A nanobody against a SWIM-type domain from Nocardioides

A leucine sits in one of this target's loops, with a cysteine on one side and three acidic residues in a row on the other. That loop and the neighbouring strands formed the site for a nanobody designed against a SWIM-type domain-containing protein from an unclassified Nocardioides. Every structure and binding effect described here was computed, and none was measured.

The target sequence, possibly a single domain of the protein: MKVQIRRVSKTTRRHKADGKGSTLDKAFVQGFVDGYSVICRAGKGWDCSCLDDECEHPDAIADLLHPEMLAELEDVAE

The starting nanobody: QVQLVEYGGGSVQAGGYLRLSCVASGSIFSELILGWYRQAPGKERELVASIFTDGSTYYADSVKGRFTISRDNAKNTVYLQMNSLKPEDTAVYYCAAKPSGRRGPRYWGQGTQVTVSS

Predicted complex (target, then binder):
């Protein structure tokens, strides 16, 4: 199984240039497992390009993440 | 719950092109991950292409550079543009959809036949 993490971003609050509030950019990961694309955005869950609801590809990506990062990705789903 | 109907299959000579479309109903289309699978006789169904809710795409190596998946959320439709077709592309093509995240089941269309002759 070939696993590659392409992007990892933490949750980041951005303030709008016009001074009218802020935008929350939620934590995000993108990677590949045996050529399949795997994506997770906090609050949206894991998606894989194979479209298989029983695939193990998201777990392979999650196993490579720092525990704090994984917690951030999965915490907002409650 | 999600219904998928494929259009655009047919017969074409090698080097030709076809555009498949798949119209979805029964769910919020913009929240679906969509894809195309194909199955040739005697072979297992294989993923051809998929497109995420943010528009990012995936292609199997055998079709990369020749096929393009796209979506039109206003029309609840996903497309597969197939160029430079080869006899090896002959298969039944299935539209597939899954709600984004791990929730909900994967849905299939009934399939459309694509035949590429030498």
């Amino acid at each position: 199984m070939k696993v590659q993490i392409r992007r990892v971003s933490k949750t980041t609050r951005r303030h709008k240039a016009d001074g009218k509030g802020s935008t929350l950019d939620k934590a995000f990961v993108q990677g590949f497992v045996d050529g399949y694309s795997v994506i997770c955005r906090a609050g949206k869950g894991w998606d894989c390009s194979c479209l298989d609801d029983e695939c193990e590809h998201p777990d392979a990506i999650a196993d490579l993440l720092h525990p704090e990062m994984l917690a951030e990705l999965e915490d907002v789903a409650e | 719950q999600v219904q998928l109907v494929e259009y655009g299959g047919g017969s074409v000579q090698a080097g030709g092109y076809l555009r498949l479309s798949c119209v979805a109903s029964g769910s919020i289309f913009s929240e679906l991950i969509l894809g195309w699978y194909r199955q040739a006789p005697g072979k297992e169904r294989e993923l051809v292409a998929s497109i995420f809710t943010d528009g990012s795409t995936y292609y199997a190596d055998s079709v990369k550079g020749r096929f393009t998946i796209s979506r039109d959320n206003a029309k609840n439709t996903v497309y597969l543009q197939m160029n430079s077709l080869k006899p090896e592309d002959t298969a039944v093509y299935y539209c597939a959809a899954k709600p984004s995240g791990r929730r909900g089941p994967r849905y299939w269309g009934q399939g459309t036949q694509v035949t590429v002759s030498s």

Positions are counted sequentially along each chain, without an antibody numbering scheme. Each variant was made from the running best, at first the starting design, and compared with it.

The first variant combined I to V at position 33, in CDR1, with F to L at position 52, in CDR2. The binder's I33 had packed against target D47 and L51, and its F52 against target S37, I39, D47, C48 and S49. Predicted affinity improved greatly, and this became the running best. V33 kept both partners and L52 kept all but D47, while binder Y37 now reached target L51 and binder D54 reached target F28 and I39. Smaller hydrophobic side chains may have let the surfaces settle together, though neither edit can be credited alone.

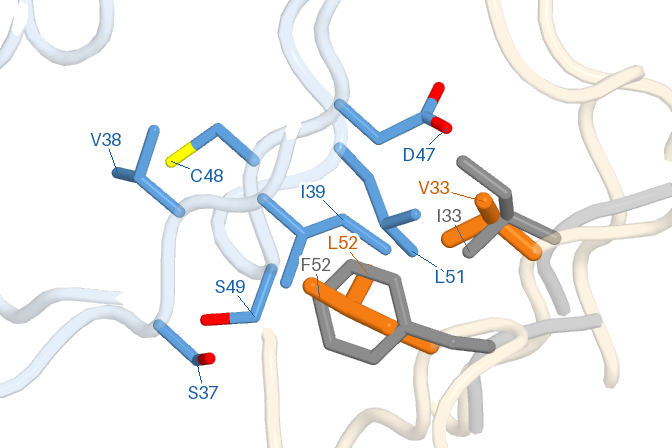
I to V at position 33 and F to L at position 52 near target I39, D47 and L51, with old side chains gray, new ones orange and target residues blue. Only one of the repeated predictions is pictured each time, with dashes for its possible hydrogen bonds; a bond that most other predictions lack is treated as absent in the text.

Next came G to H at position 104, in CDR3, where the glycine's backbone had hydrogen-bonded to target D53. Next to the running best, this variant was predicted to bind about equally well, and it was not kept. The bond survived, as a backbone bond can when the side chain changes. Binder K98 and R102 gained polar contacts without evident benefit.

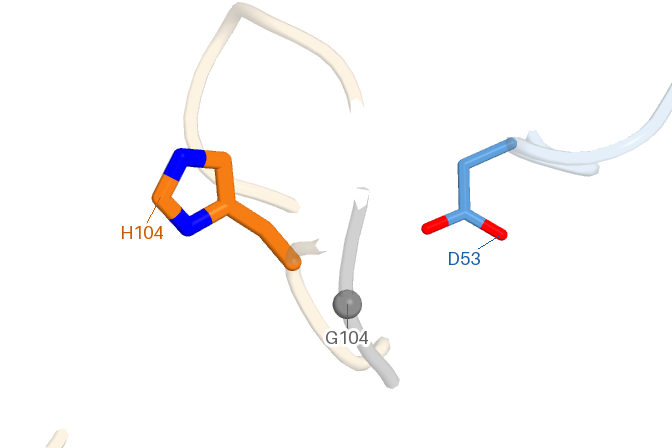
G to H at position 104, with target D53.

Also in CDR3, S to K at position 100 replaced a serine that hydrogen-bonded to target D47. Binding was expected to fall far below that of the running best. The pose shifted, and the lysine only grazed target K44 and D47. A positive charge might seem suited to an aspartate, but this one was probably too long for the spot, and it lay near a target lysine.

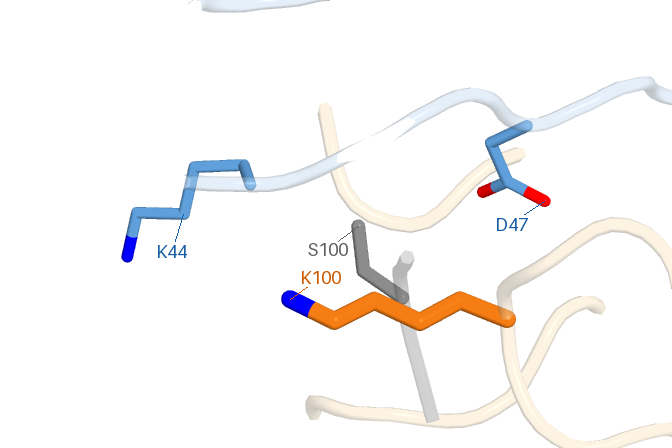
S to K at position 100, with target K44 and D47.

The edit S to Y at position 50, in CDR2, removed a serine that lay against target S49 and L51 and hydrogen-bonded to the backbone of S49. It was expected to weaken the complex greatly. No reliable binding pose emerged, which suggests that this close-fitting spot had no room for a ring.

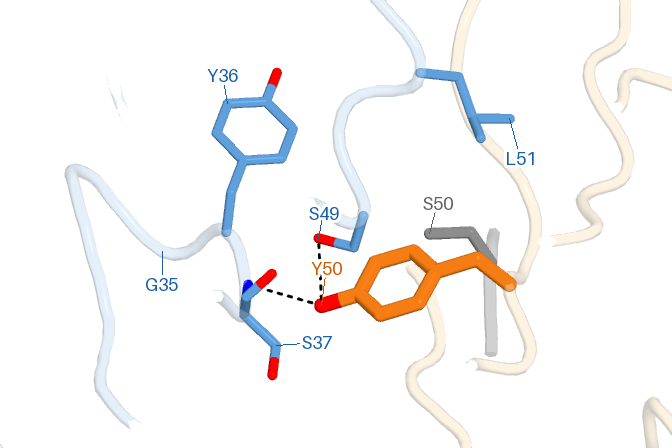
S to Y at position 50, with target Y36, S49 and L51.

One variant paired L to W at position 52 with G to K at position 101. The leucine had packed on target S37, I39, C48 and S49, and the glycine's backbone had bonded to target D47. Predicted affinity worsened sharply. The nanobody could not be placed with confidence, and either enlargement could have crowded the target's strands.

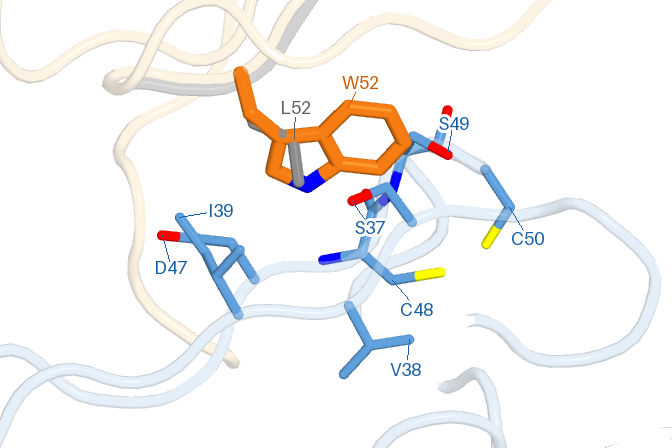
L to W at position 52, with the variant laid onto the earlier design's pose near target S37, I39 and S49.

Another joined V to L at position 33 with G to N at position 104, whose old residues had touched target D47 and L51, and target D53, respectively. It was modelled as binding about as well as the running best, which stayed in place. L33 kept the valine's partners, while N104 only brushed D53. Position 33 seemed to accept aliphatic side chains of more than one size.

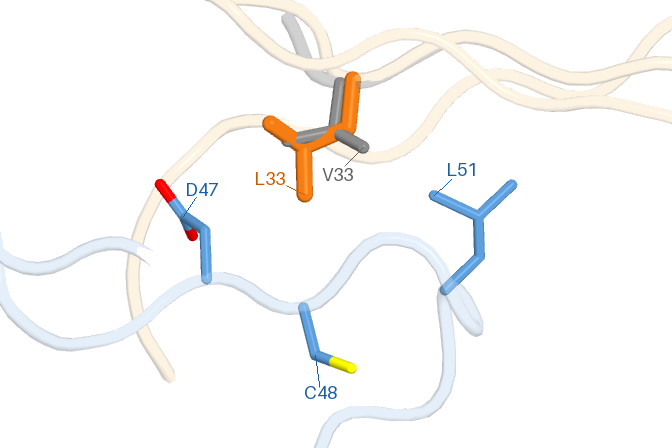
V to L at position 33, with target D47, C48 and L51.

With V to D at position 33, an acid replaced the valine that packed on target D47 and L51. Binding was expected to decrease relative to the running best. The new aspartate sat close to target D47, so charge repulsion and the loss of a hydrophobic partner for L51 were the likely costs.

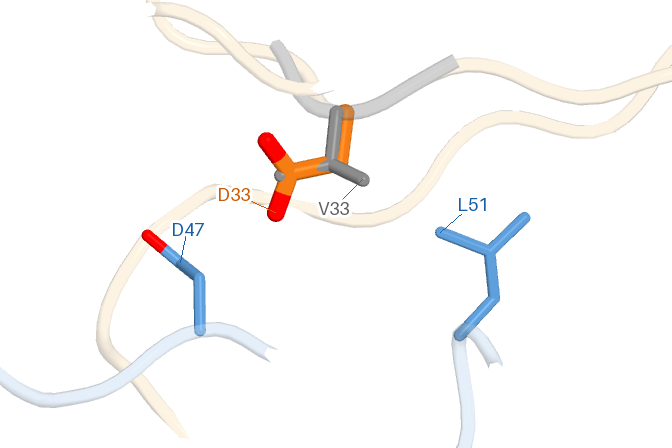
V to D at position 33, with target D47 and L51.

In CDR1, G to K at position 35 changed a glycine that had only just reached target L51. This was expected to weaken the complex severely. The lysine hydrogen-bonded to the backbone of target C48, but binder V33 and S50 both lost their packing on L51. The long side chain probably intruded on the space that received that leucine.

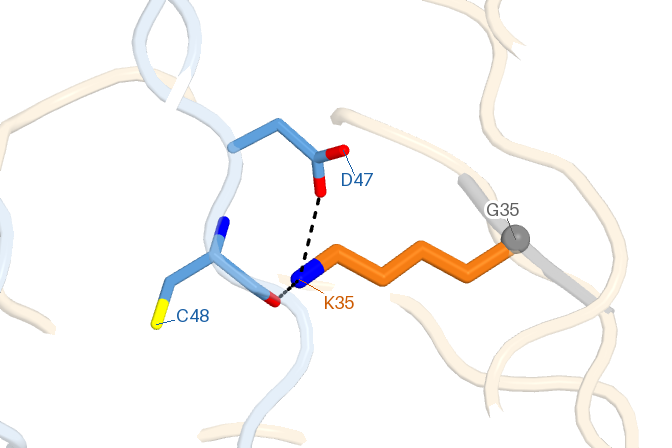
G to K at position 35, with the old binder laid onto the new pose near target D47 and C48.

V to D at position 33 was then combined with S to L at position 50. The valine had touched target D47 and L51, and the serine target S49 and L51. Predicted affinity dropped steeply, and no dependable pose was found. The aspartate alone had done less harm, so the leucine probably added to it, again suggesting that position 50 disfavored bulk.

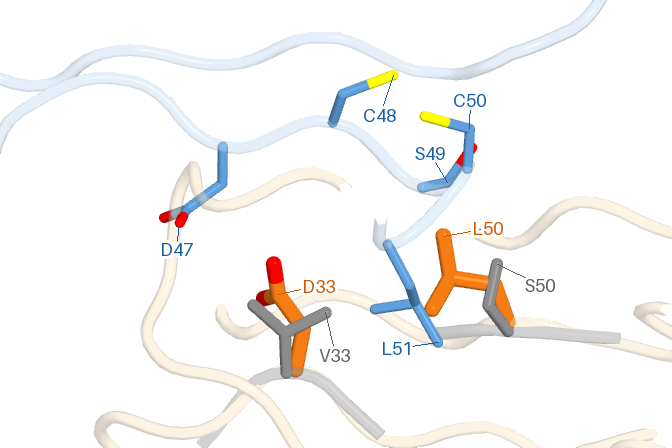
V to D at position 33 and S to L at position 50, with the variant laid onto the earlier design's pose near target D47, S49 and L51.

The edit L to D at position 52 changed the residue lying across target S37, I39, C48 and S49. Compared with the running best, the variant was predicted to bind far worse. Its pose was uncertain. Aspartate resembles leucine in outline, but burying a charge beside target I39 and near D47 would probably be costly.

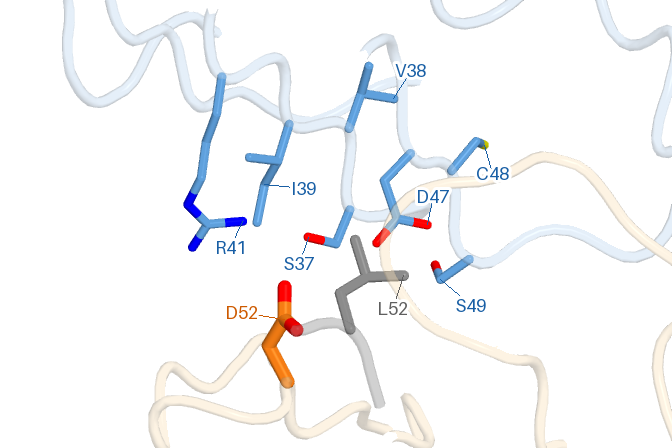
L to D at position 52, with target S37, I39 and D47.

Further along CDR2, Y to K at position 58 replaced a tyrosine packed against target Y36. Binding was expected to decrease greatly. The lysine still touched Y36 and also reached target G35, so contact alone was not enough. A flexible, charged chain was presumably a poor substitute for a flat ring.

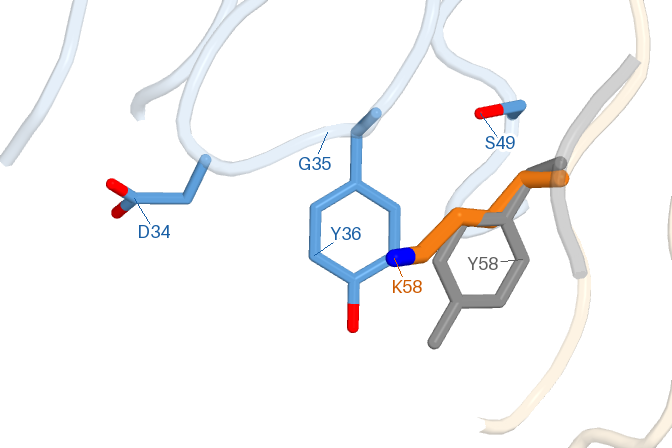
Y to K at position 58, with target G35 and Y36.

With L to M at position 52, an unbranched side chain replaced the leucine on target S37, I39, C48 and S49. The complex was expected to become much weaker. Methionine kept those partners and added target V38 and D47, yet binder Y37 lost target L51 and binder D54 lost target F28. Its extra reach may have disturbed the surrounding fit.

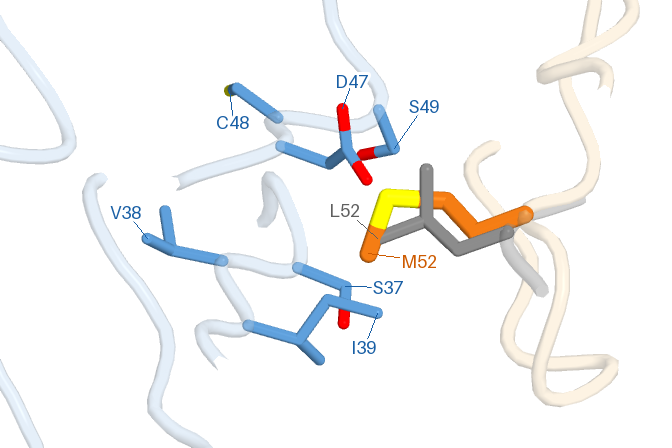
L to M at position 52, with target V38, I39 and D47.

L to W at position 52 was also tried alone, again replacing the leucine on target S37, I39, C48 and S49. Predicted affinity worsened greatly, with no trustworthy pose. Tryptophan was therefore sufficient to do the damage, probably through its size, and the earlier pairing said little about lysine at position 101.

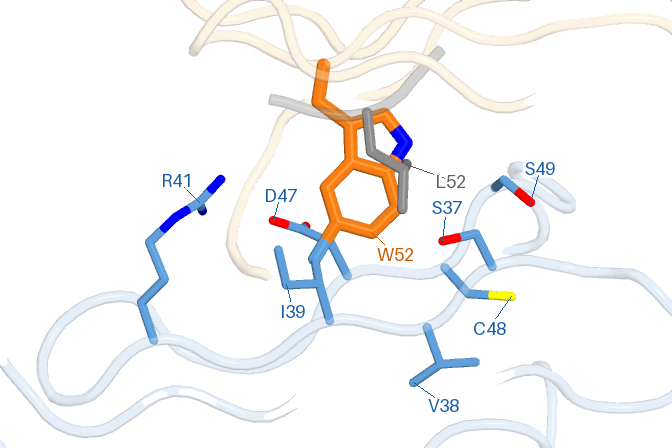
L to W at position 52, with target S37, I39 and S49.

A further variant combined L to A at position 34, in CDR1, with L to W at position 52. L34 had scarcely touched target L51, while L52 had covered the strand patch around target I39. Beside the running best, it was predicted to bind far worse. Again no clear pose formed. The tryptophan could account for that, leaving the alanine's own effect unknown.

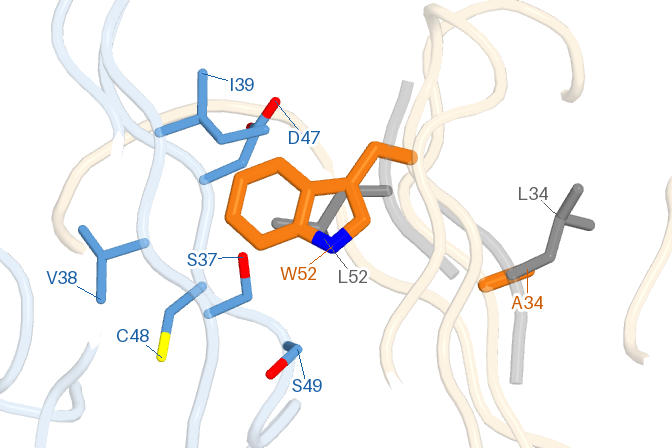
L to A at position 34 and L to W at position 52, with target S37, I39 and D47.

V to N at position 33 came together with S to T at position 56, in CDR2. The valine had packed on target D47 and L51, and the serine had hydrogen-bonded to target S37. Binding was expected to decrease. N33 bonded to D47 but no longer packed on L51, and T56 only skimmed target Q30 and S37. Either loss could have contributed.

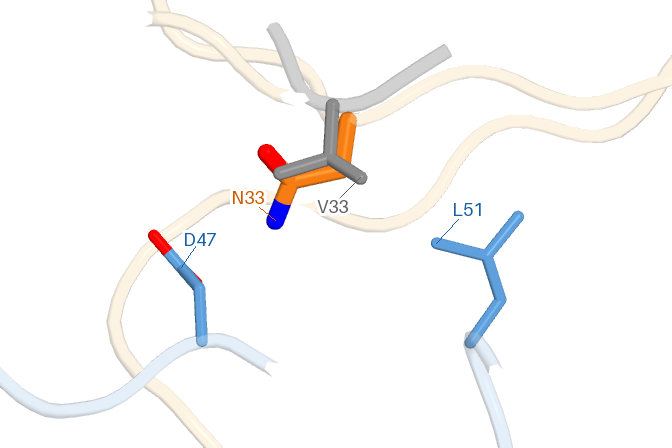
V to N at position 33, with target D47 and L51.

The next pair was Y to F at position 58 and G to S at position 104. The tyrosine had rested on target Y36, and the glycine's backbone had bonded to target D53. The complex was expected to remain about as strong, and the running best was retained. F58 packed on target G35 and Y36, suggesting that the ring mattered more than the hydroxyl. S104 made only faint contact with D53.

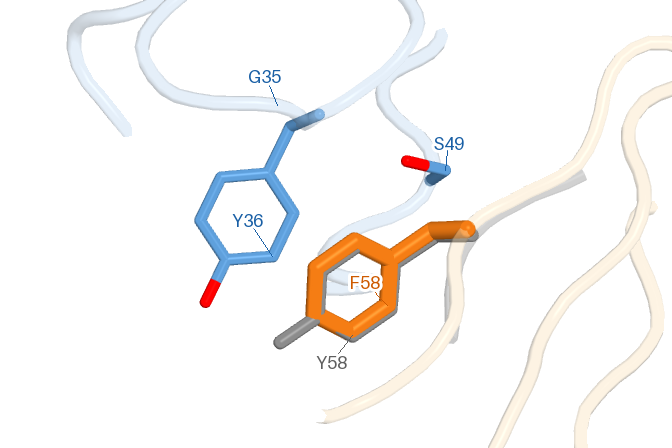
Y to F at position 58, with target G35 and Y36.

The edit L to D at position 34 replaced the CDR1 leucine that made marginal contact with target L51. Predicted affinity improved, and this became the running best. The aspartate hardly touched the target either, so its own contacts do not explain the gain. Binder K98, however, now formed salt bridges with target D47 and D53 and packed on L51, while binder S100 lost its bond to D47. The effect may have been indirect, through a repositioning of CDR3.

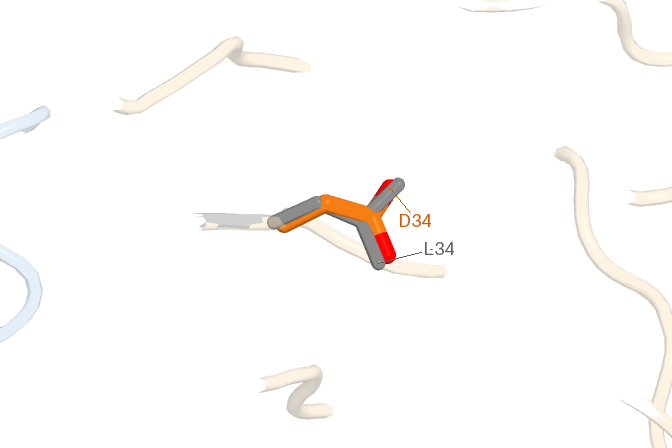
L to D at position 34, with no target residue close enough to be drawn.

On that background, S to T at position 56 changed the serine hydrogen-bonded to target S37. Next to the running best, the variant was predicted to bind far worse. As before, threonine did not make that bond, and it only grazed target Q30, S37 and I39. Binder K98 also lost its salt bridge to target D47. Earlier variants had lost the S37 bond at smaller or no predicted cost, so the added methyl group may have disturbed the wider fit too.

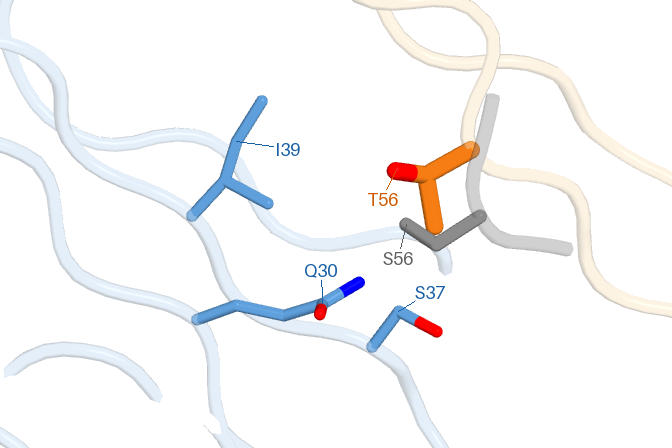
S to T at position 56, with target Q30, S37 and I39.

The best design overall carried I to V at position 33, L to D at position 34 and F to L at position 52. It had a confidently modelled interface and was predicted to bind far better than the start.

Its sequence: QVQLVEYGGGSVQAGGYLRLSCVASGSIFSELVDGWYRQAPGKERELVASILTDGSTYYADSVKGRFTISRDNAKNTVYLQMNSLKPEDTAVYYCAAKPSGRRGPRYWGQGTQVTVSS

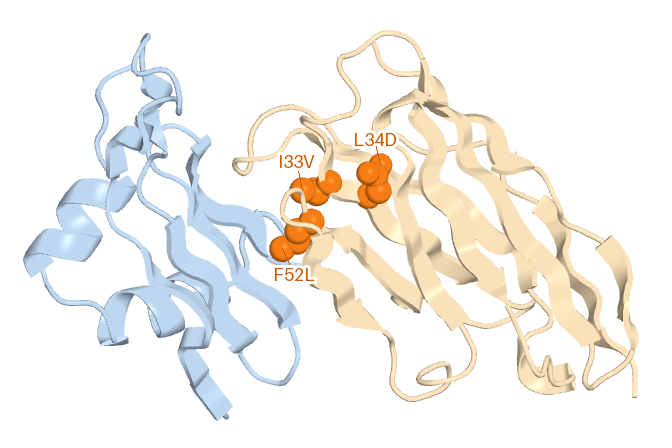
The whole final complex, with the target pale blue, the binder pale orange and the side chains that differ from the start as orange spheres.

The predictions favor a binder that fits closely around target L51, using an aliphatic residue at position 33, the small G35 and S50, and Y37, K98 and R106. On the target's strands, they favor leucine at binder position 52 over the patch around I39, serine at 56 beside S37, and an aromatic ring at 58 against Y36. Target D47 and the acidic loop were met by CDR3, through the salt bridges of K98 and hydrogen bonds from G101 and R102. Aspartate at binder position 34 was favored, apparently indirectly, and position 104 tolerated every substitution tried.

The predictions argue against bulk at binder positions 35 and 50, an acid at 33, tryptophan, methionine or aspartate at 52, and threonine at 56. They also disfavor lysine at 35, 58 and 100, so even on this acidic site, added positive charge was no substitute for a side chain that fitted.